The starting design is a 115-residue nanobody that sits against a largely helical patch of TonB, an energy transducer from Pseudomonadota.

Target sequence: MRWLRQPNGDDYVRFYPQRAMERDQEGSATVECIVDANGRLSCTIISEDPPGWGFGEATLRIARQFQVAPQTSDGRPTQGGRIRRTIRWQLQ

Starting design: QVQLVESGGALVQPGGSLRLSCAASGFTGRIKAARWYRQAPGKEREWVAGMIVKIGLISYEDSVKGRFTISRDDARNTVYLQMNSLKPEDTAVYYCNVIFDDEYWGQGTQVTVSS

A model of the two together, with the target as the first chain:
């Protein structure tokens, strides 16, 4: 799977959940994404730890910024591919 | 009583520089995070720059990278946005957003870049 855009530190600063930042709360979230015809990700939240701090939604927002190439390097479509990603939201 | 006071907005020519300040008073503790946003007439507010203080992470919107610098002065509880090489498309009301134990917004300061 070839990435045209990947998660980076800019996404952390932009999307760290407000309430979690106020309380120095850390956490993680896992999303599962399906690659669409344009290489964009359509994602659902699989888990949040801890729940209730917005880490799932923040991780979805990060996922909307990313795109994979619509074809693999050998020419096969990436559409329908499954990607599971865990983002750790840390203040250390 | 908690207050954020933004200042530094002005009319400047293209290529000019401005430094925006966002001074926090009445807070207990130190700034945990800061972000700058801007809103041009008829447009949605957009994120410009931000920092997470505890881990030293600073980031910028692509269109301002290399031209704008976010910084802070812990002794004064003040956040800055240094804006260099200003362009007409940077014209907007700039808002600071600061997080302590709660989230606070400034009133906005107008930056106009015009010949």
């Amino acid at each position: 799977m070839r990435w045209l855009r990947q998660p980076n530190g800019d996404d952390y600063v932009r999307f760290y959940p407000q309430r979690a930042m106020e309380r120095d709360q850390e956490g993680s979230a896992t999303v599962e994404c399906i690659v669409d015809a344009n290489g964009r990700l359509s994602c659902t939240i699989i888990s949040e730890d801890p729940p209730g701090w917005g880490f799932g939604e923040a991780t979805l927002r990060i996922a909307r910024q990313f795109q994979v190439a619509p074809q693999t390097s050998d020419g096969r479509p990436t559409q329908g591919g499954r990607i599971r990603r865990t983002i750790r939201w840390q203040l250390q | 009583q908690v207050q954020l006071v933004e200042s530094g907005g002005a009319l400047v020519q293209p290529g000019g520089s401005l430094r925006l300040s966002c001074a926090a008073s009445g807070f207990t503790g130190r700034i945990k995070a800061a972000r700058w946003y801007r809103q041009a007439p008829g447009k949605e507010r957009e994120w410009v720059a931000g920092m997470i203080v505890k881990i030293g992470l600073i980031s910028y919107e692509d269109s301002v990278k290399g031209r704008f610098t976010i910084s802070r002065d812990d002794a004064r509880n003040t956040v800055y946005l240094q804006m260099n090489s200003l362009k007409p498309e940077d014209t907007a009301v700039y808002y600071c957003n600061v997080i302590f134990d709660d989230e606070y917004w400034g009133q906005g300061t107008q930056v106009t870049v015009s010949s």

The binder's CDR1 and CDR3 gather around target M21 and E22, while CDR2 covers target V13 and reaches the C-terminal L91 and Q92. From the framework, W47 rests on target R14 and K65 pairs with target D10. Numbering is sequential along each chain, with no antibody scheme applied.

All structures and effects described here are computed predictions and may not reflect real binding. Each variant is made from the best design so far, called the template, and compared with it.

## Variant 1: L57R

In CDR2, L57 lies against target G9, Y12 and V13. For L57R, we'd expect binding on par with the template's, so the template stays. The variant cannot be placed reliably, leaving arginine's contacts unknown.

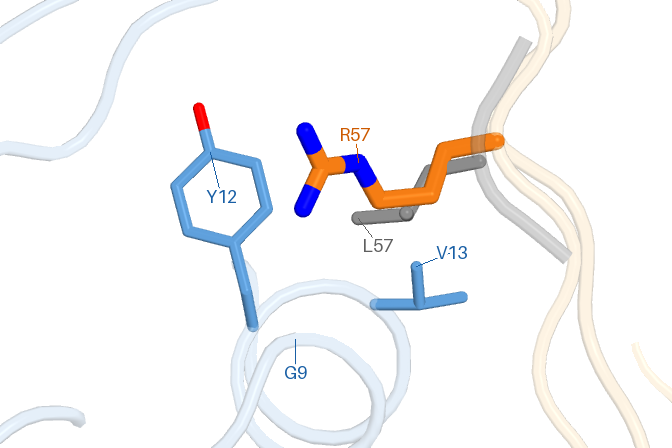
L57R beside target G9, Y12 and V13, with the old side chain gray, the new one orange and target residues blue. Here and below, any dashes link polar atoms that lie close in one sampled model; a bond that most other predictions lack is treated as absent in the text.

## Variant 2: I58L+F100Y+D101S

I58 grazes target D10 and V13, F100 grazes target E22, and D101's backbone hydrogen-bonds to target R23. Together, the replacements seem not to matter for predicted binding and are not kept. No clear pose emerges, but the old side chains may contribute little.

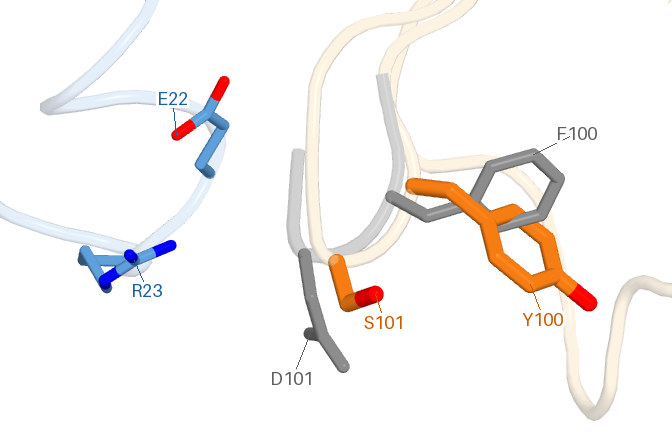
D101S and F100Y near target E22 and R23.

## Variant 3: I52F+S59A+I99M

I52 touches target V13, Y16 and M21, S59 meets target D10 and V13, and I99 meets target M21 and E22. This set makes for a worse predicted binder, with no dependable pose. It may disturb the central packing, though no single replacement can be blamed.

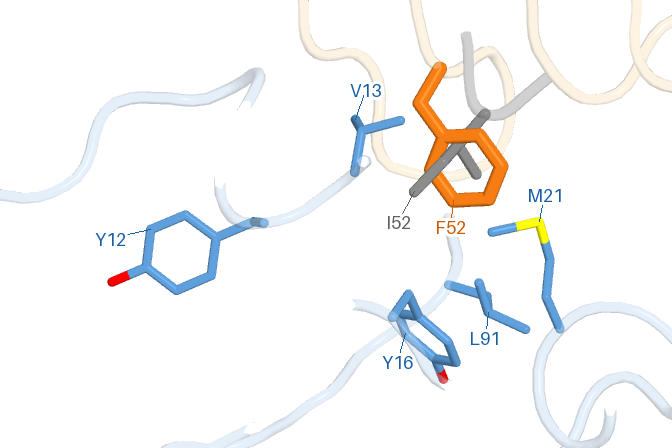
I52F among target Y12, V13, Y16, M21 and L91.

## Variant 4: K32Q

In CDR1, K32 forms a salt bridge with target D24 and hydrogen-bonds to the backbone of target E22. With K32Q, modelled engagement likely fades. The new contacts are uncertain, but neutral glutamine cannot form the salt bridge, which plausibly explains the loss.

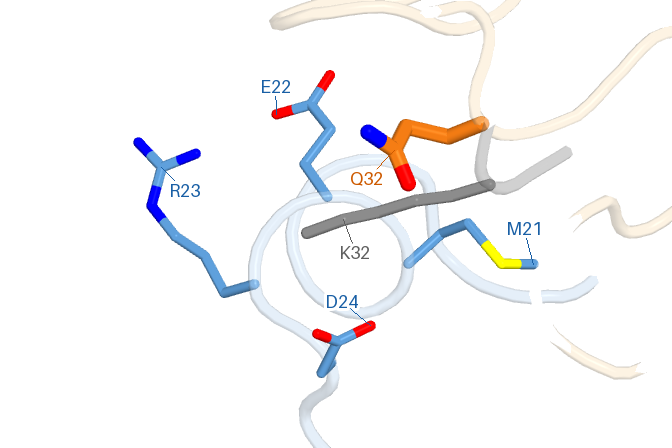
K32Q beside target M21, E22, R23 and D24.

## Variant 5: K32R+I58W+S59M

K32 pairs with target D24, while S59 and, more faintly, I58 touch target D10 and V13. The modelled complex appears less stable than the template's, and its geometry is unresolved. Arginine preserves the charge, so its shape or the added bulk in CDR2 may be responsible.

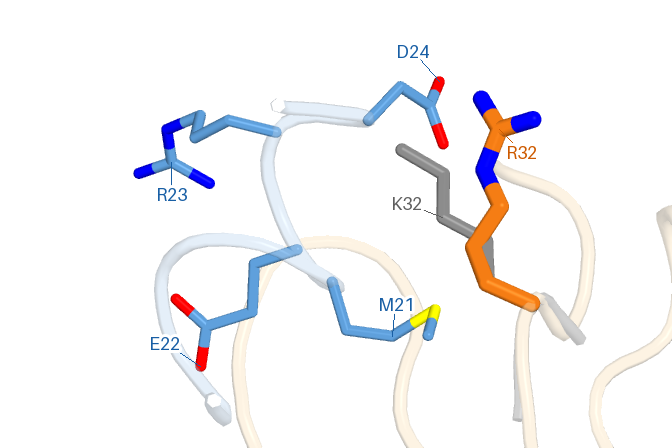
K32R, laid onto the template's pose, near target E22 and D24.

## Variant 6: A33R

The small A33 of CDR1 rests on target M21. Bearing A33R, the binder is predicted to bind less strongly. No trustworthy pose results, but a long, charged side chain probably suits this nonpolar contact poorly.

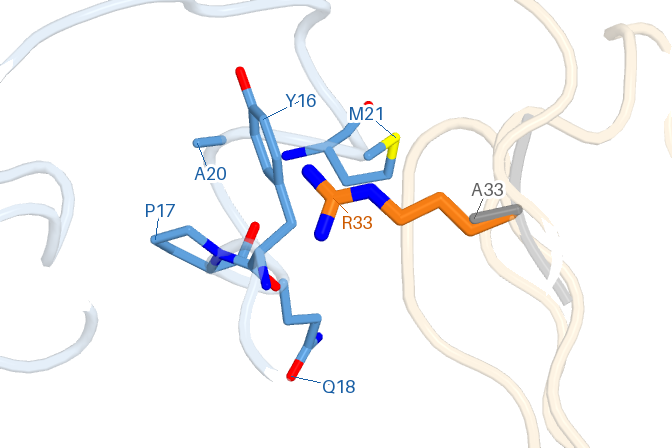
A33R, laid onto the template's pose, near target Y16, Q18 and M21.

## Variant 7: I52K+I55F+E103Q

I52 covers target V13, Y16 and M21, I55 meets target L91 and Q92, and E103 hydrogen-bonds to target Q18 and, through backbone, E22. We'd expect weaker binding than the template's. Burying lysine in a hydrophobic patch is one plausible cause, although the pose is uncertain and the other replacements may contribute.

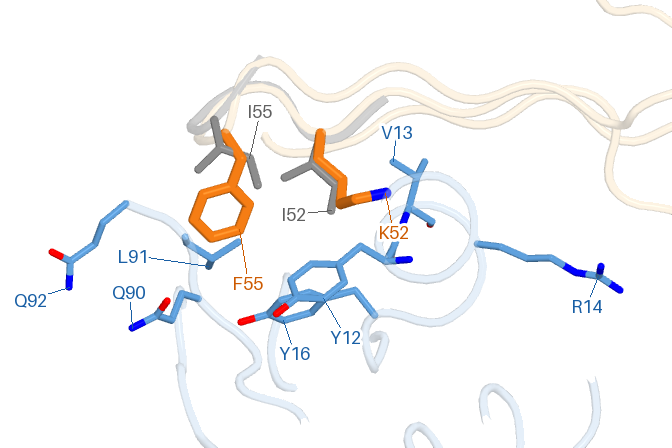
I52K and I55F, laid onto the template's pose, near target V13, Y16, L91 and Q92.

## Variant 8: D102G

In CDR3, D102 sits close to target E22, which is also negative. D102G seems to help predicted binding, and this variant becomes the template. G102 only brushes target E22. Elsewhere, K32 shifts its packing from target D24 to E22, and K54 eases off target L91. Relief of charge repulsion is the likely reason, perhaps aided by glycine's flexibility.

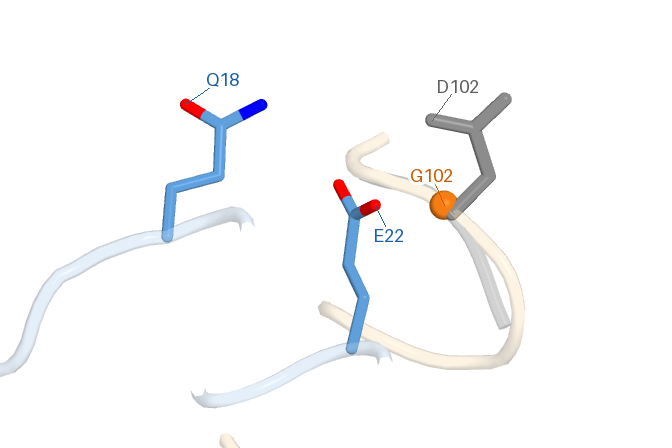
D102G beside target Q18 and E22.

## Variant 9: A33L

A33 offers target M21 just a methyl group. A33L makes for a better predicted binder and is carried forward. L33 still meets target M21, while R35 loses its hydrogen bonds to the backbone of target V13 and Y16, and I52 loses its packing against target Y16. Leucine may outweigh these losses by covering the methionine more fully, without arginine's charge.

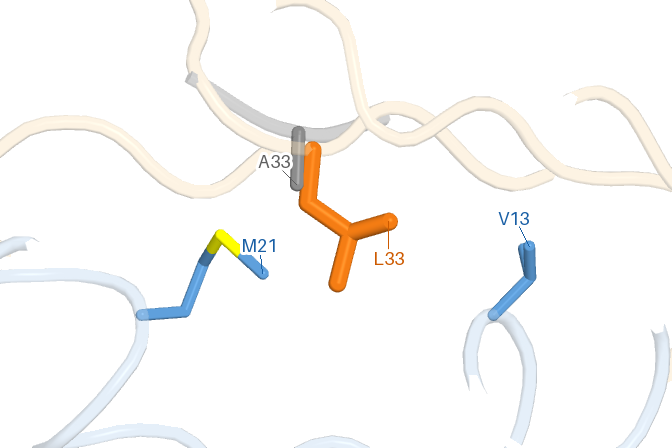
A33L beside target V13 and M21.

## Variant 10: G50E

G50 in CDR2 makes only glancing contact with target V13. With G50E, modelled engagement likely fades sharply, and no reliable pose remains. There may be too little room for glutamate, whose charge would also be costly to bury beside valine.

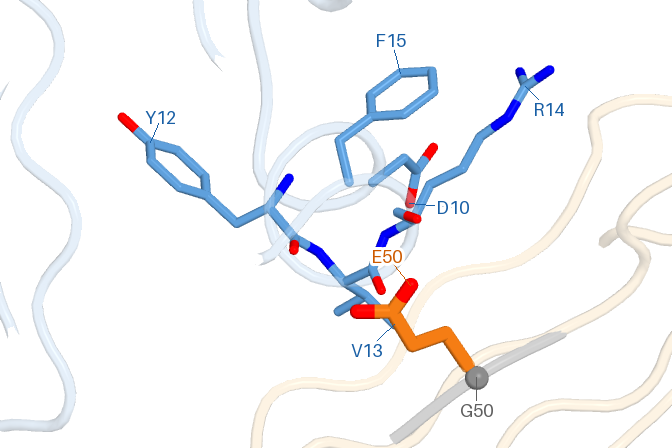
G50E, laid onto the template's pose, near target D10, V13 and R14.

## Variant 11: R30S+L57R+F100I

R30 has no lasting target contact, L57 rests on target V13, and F100 skims target E22. The modelled complex appears about as stable as the template's, so the template stands. R57 keeps target V13 and forms a salt bridge with target D10, and the binder's acidic D62 is no longer close to that aspartate. However, K32 loses its hydrogen bond to target E22's backbone, so gains and losses may cancel.

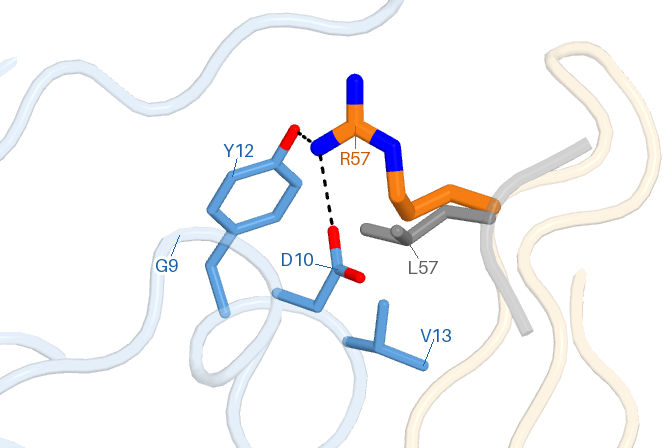
L57R with target G9, D10, Y12 and V13.

## Variant 12: R35E+I55L+I99P

R35 now hydrogen-bonds to the backbone of target R14, I55 touches target L91 and Q92, and I99 lies across target Q18, M21 and E22. With these replacements, the binder is predicted to bind far less strongly and cannot be placed with confidence. Glutamate cannot donate arginine's hydrogen bond, and proline may distort CDR3, but their effects cannot be separated.

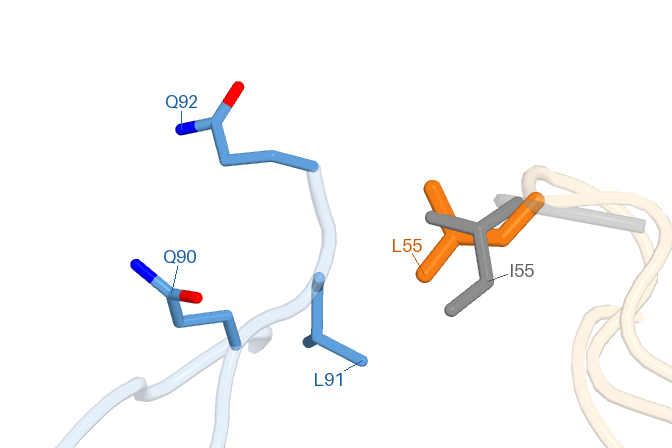
I55L, laid onto the template's pose, near target Q90, L91 and Q92.

## Variant 13: L57R

In the current template, L57 leans on target V13. For L57R alone, we'd expect binding on par with the template's, and it is not kept. R57 touches target G9 as well as V13, suggesting that its hydrocarbon stem can stand in for leucine without adding much.

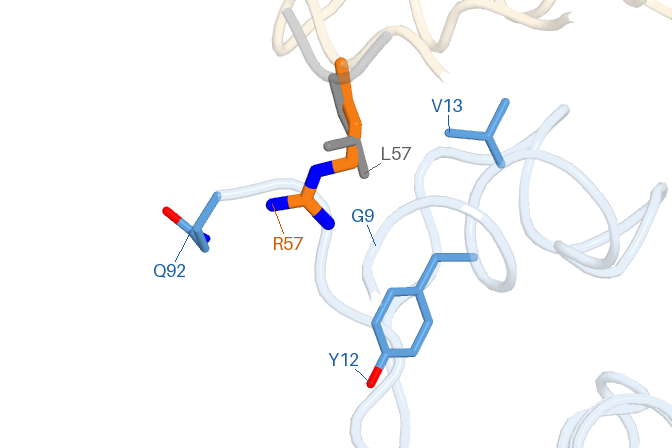
L57R with target G9, Y12, V13 and Q92.

## Variant 14: G50S+K54R+L57M

G50 brushes target V13, K54 brushes target L91, and L57 rests on target V13. The combination seems to hurt predicted binding badly and leaves the pose undetermined. Given G50E, crowding at position 50 is a reasonable suspect, though serine is not tested alone.

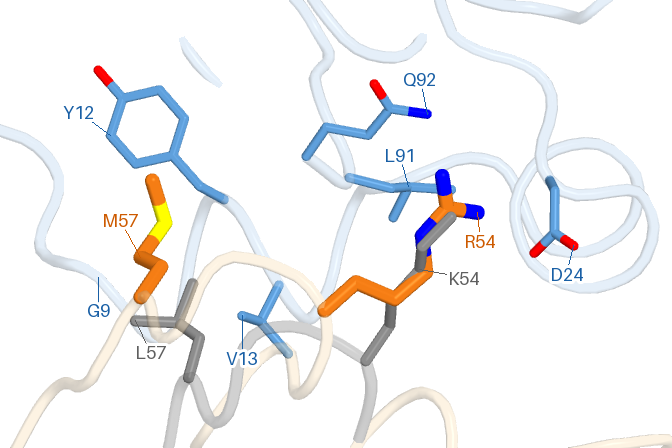
L57M and K54R near target V13, D24 and L91.

## Variant 15: A34P+G56N+L57R

Neither A34 nor G56 touches the target consistently, while L57 meets target V13. This set makes for a better predicted binder and becomes the template. R57 touches target G9 and V13, but P34 and N56 gain no steady contact. K32 loses its hydrogen bond to target E22's backbone, and E103 its packing against target Q18.

These contacts do not explain the gain. Since L57R alone is neutral, P34 or N56 probably contributes, perhaps by shaping the loops.

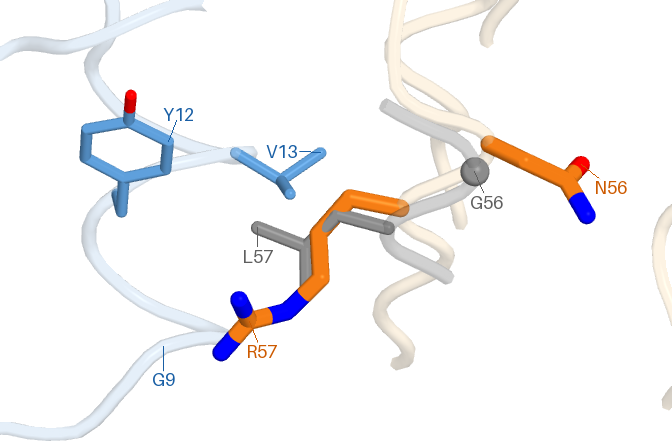
L57R and G56N near target G9, Y12 and V13.

## Variant 16: L33F+D101Q+G102Y

L33 rests on target M21, D101 skims target E22, and G102 skims target Q18 and E22. This variant's modelled engagement likely fades. F33 reaches target V13 and Y16 as well as M21, while Q101 and Y102 only graze target E22. K32 and E103 regain hydrogen bonds, but K32 loses its packing against target M21 and E22. The larger ring may displace its neighbour, though the CDR3 replacements could also matter.

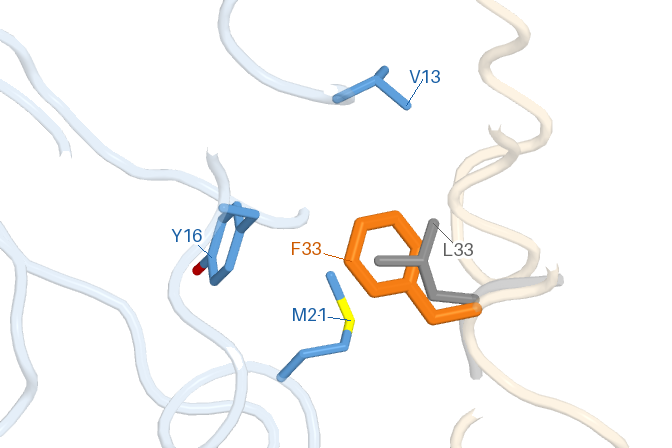
L33F against target V13, Y16 and M21.

## Variant 17: K32D

K32 lies along target M21 and E22 and forms a salt bridge with target D24. Carrying K32D, the modelled complex appears far less stable than the template's. No credible pose emerges, but reversing the charge probably turns attraction into repulsion, consistent with the milder loss from neutral glutamine.

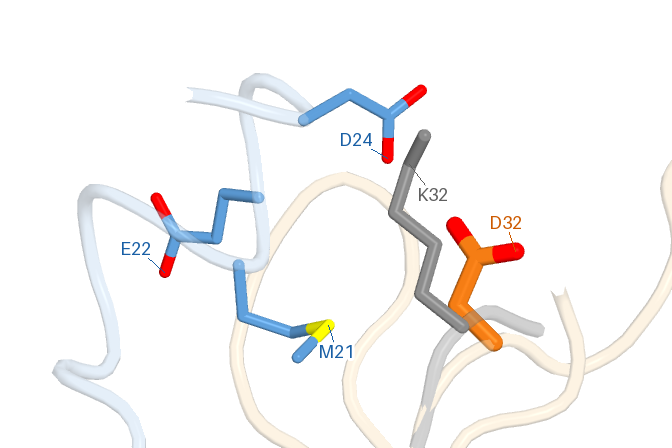
K32D, laid onto the template's pose, near target M21, E22 and D24.

## Variant 18: M51K+K54S+S59N

M51 grazes target V13, and K54 grazes target D24 and L91. S59 touches target V13 and hydrogen-bonds to both the backbone and side chain of target D10. Bearing these replacements, the binder is predicted to bind far less strongly, with no settled pose. Asparagine may not fit serine's bonding geometry, or K51 may unsettle the fold.

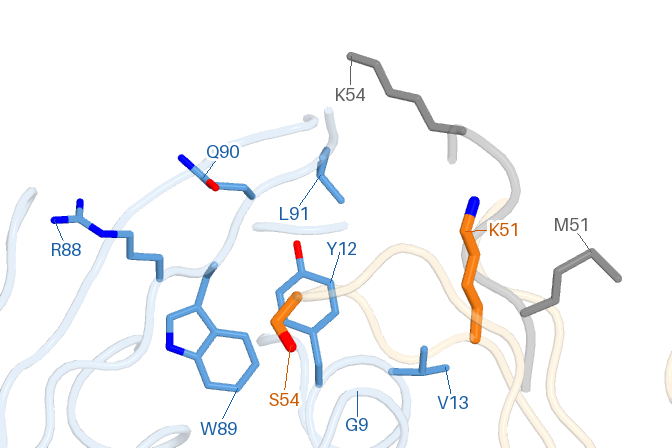
K54S and M51K, laid onto the template's pose, near target Y12, V13 and L91.

## The final design

Variant 15 is the best overall, carrying A33L+A34P+G56N+L57R+D102G relative to the start. Its predicted binding is far better than the starting design's, with moderate confidence in the modelled interface.

Final sequence: QVQLVESGGALVQPGGSLRLSCAASGFTGRIKLPRWYRQAPGKEREWVAGMIVKINRISYEDSVKGRFTISRDDARNTVYLQMNSLKPEDTAVYYCNVIFDGEYWGQGTQVTVSS

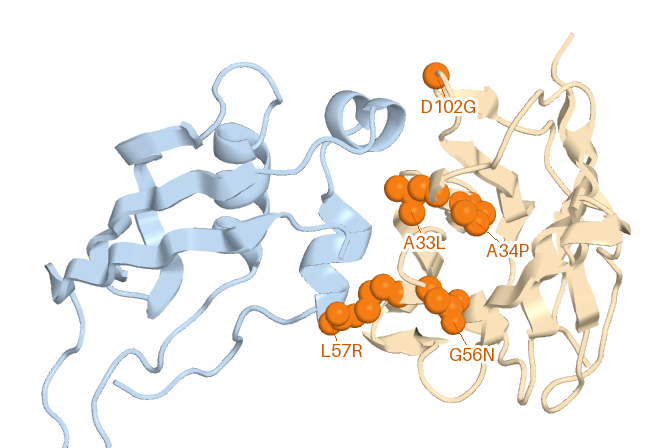
The final complex, with the target pale blue, the binder pale orange and side chains that differ from the start as orange spheres.

## What this target wants

The predictions favor aliphatic side chains over target V13 and M21, supplied by the binder's L33, I52 and I99, with I55 against target L91. Polar contacts flank this core: K32 pairs with target D24, while S59 and K65 hold target D10. W47 covers target R14, though neither it nor K65 is varied. Position 57 accepts leucine or arginine, and P34 and N56 are supported only as a set with R57.

The predictions also favor glycine at binder positions 50 and 102. They argue against acidic residues at 32 or 102, near target E22 and D24, and against charge at 33 or 50. More tentatively, since the evidence comes from combined replacements, they disfavor phenylalanine at 33 or 52 and lysine at 52.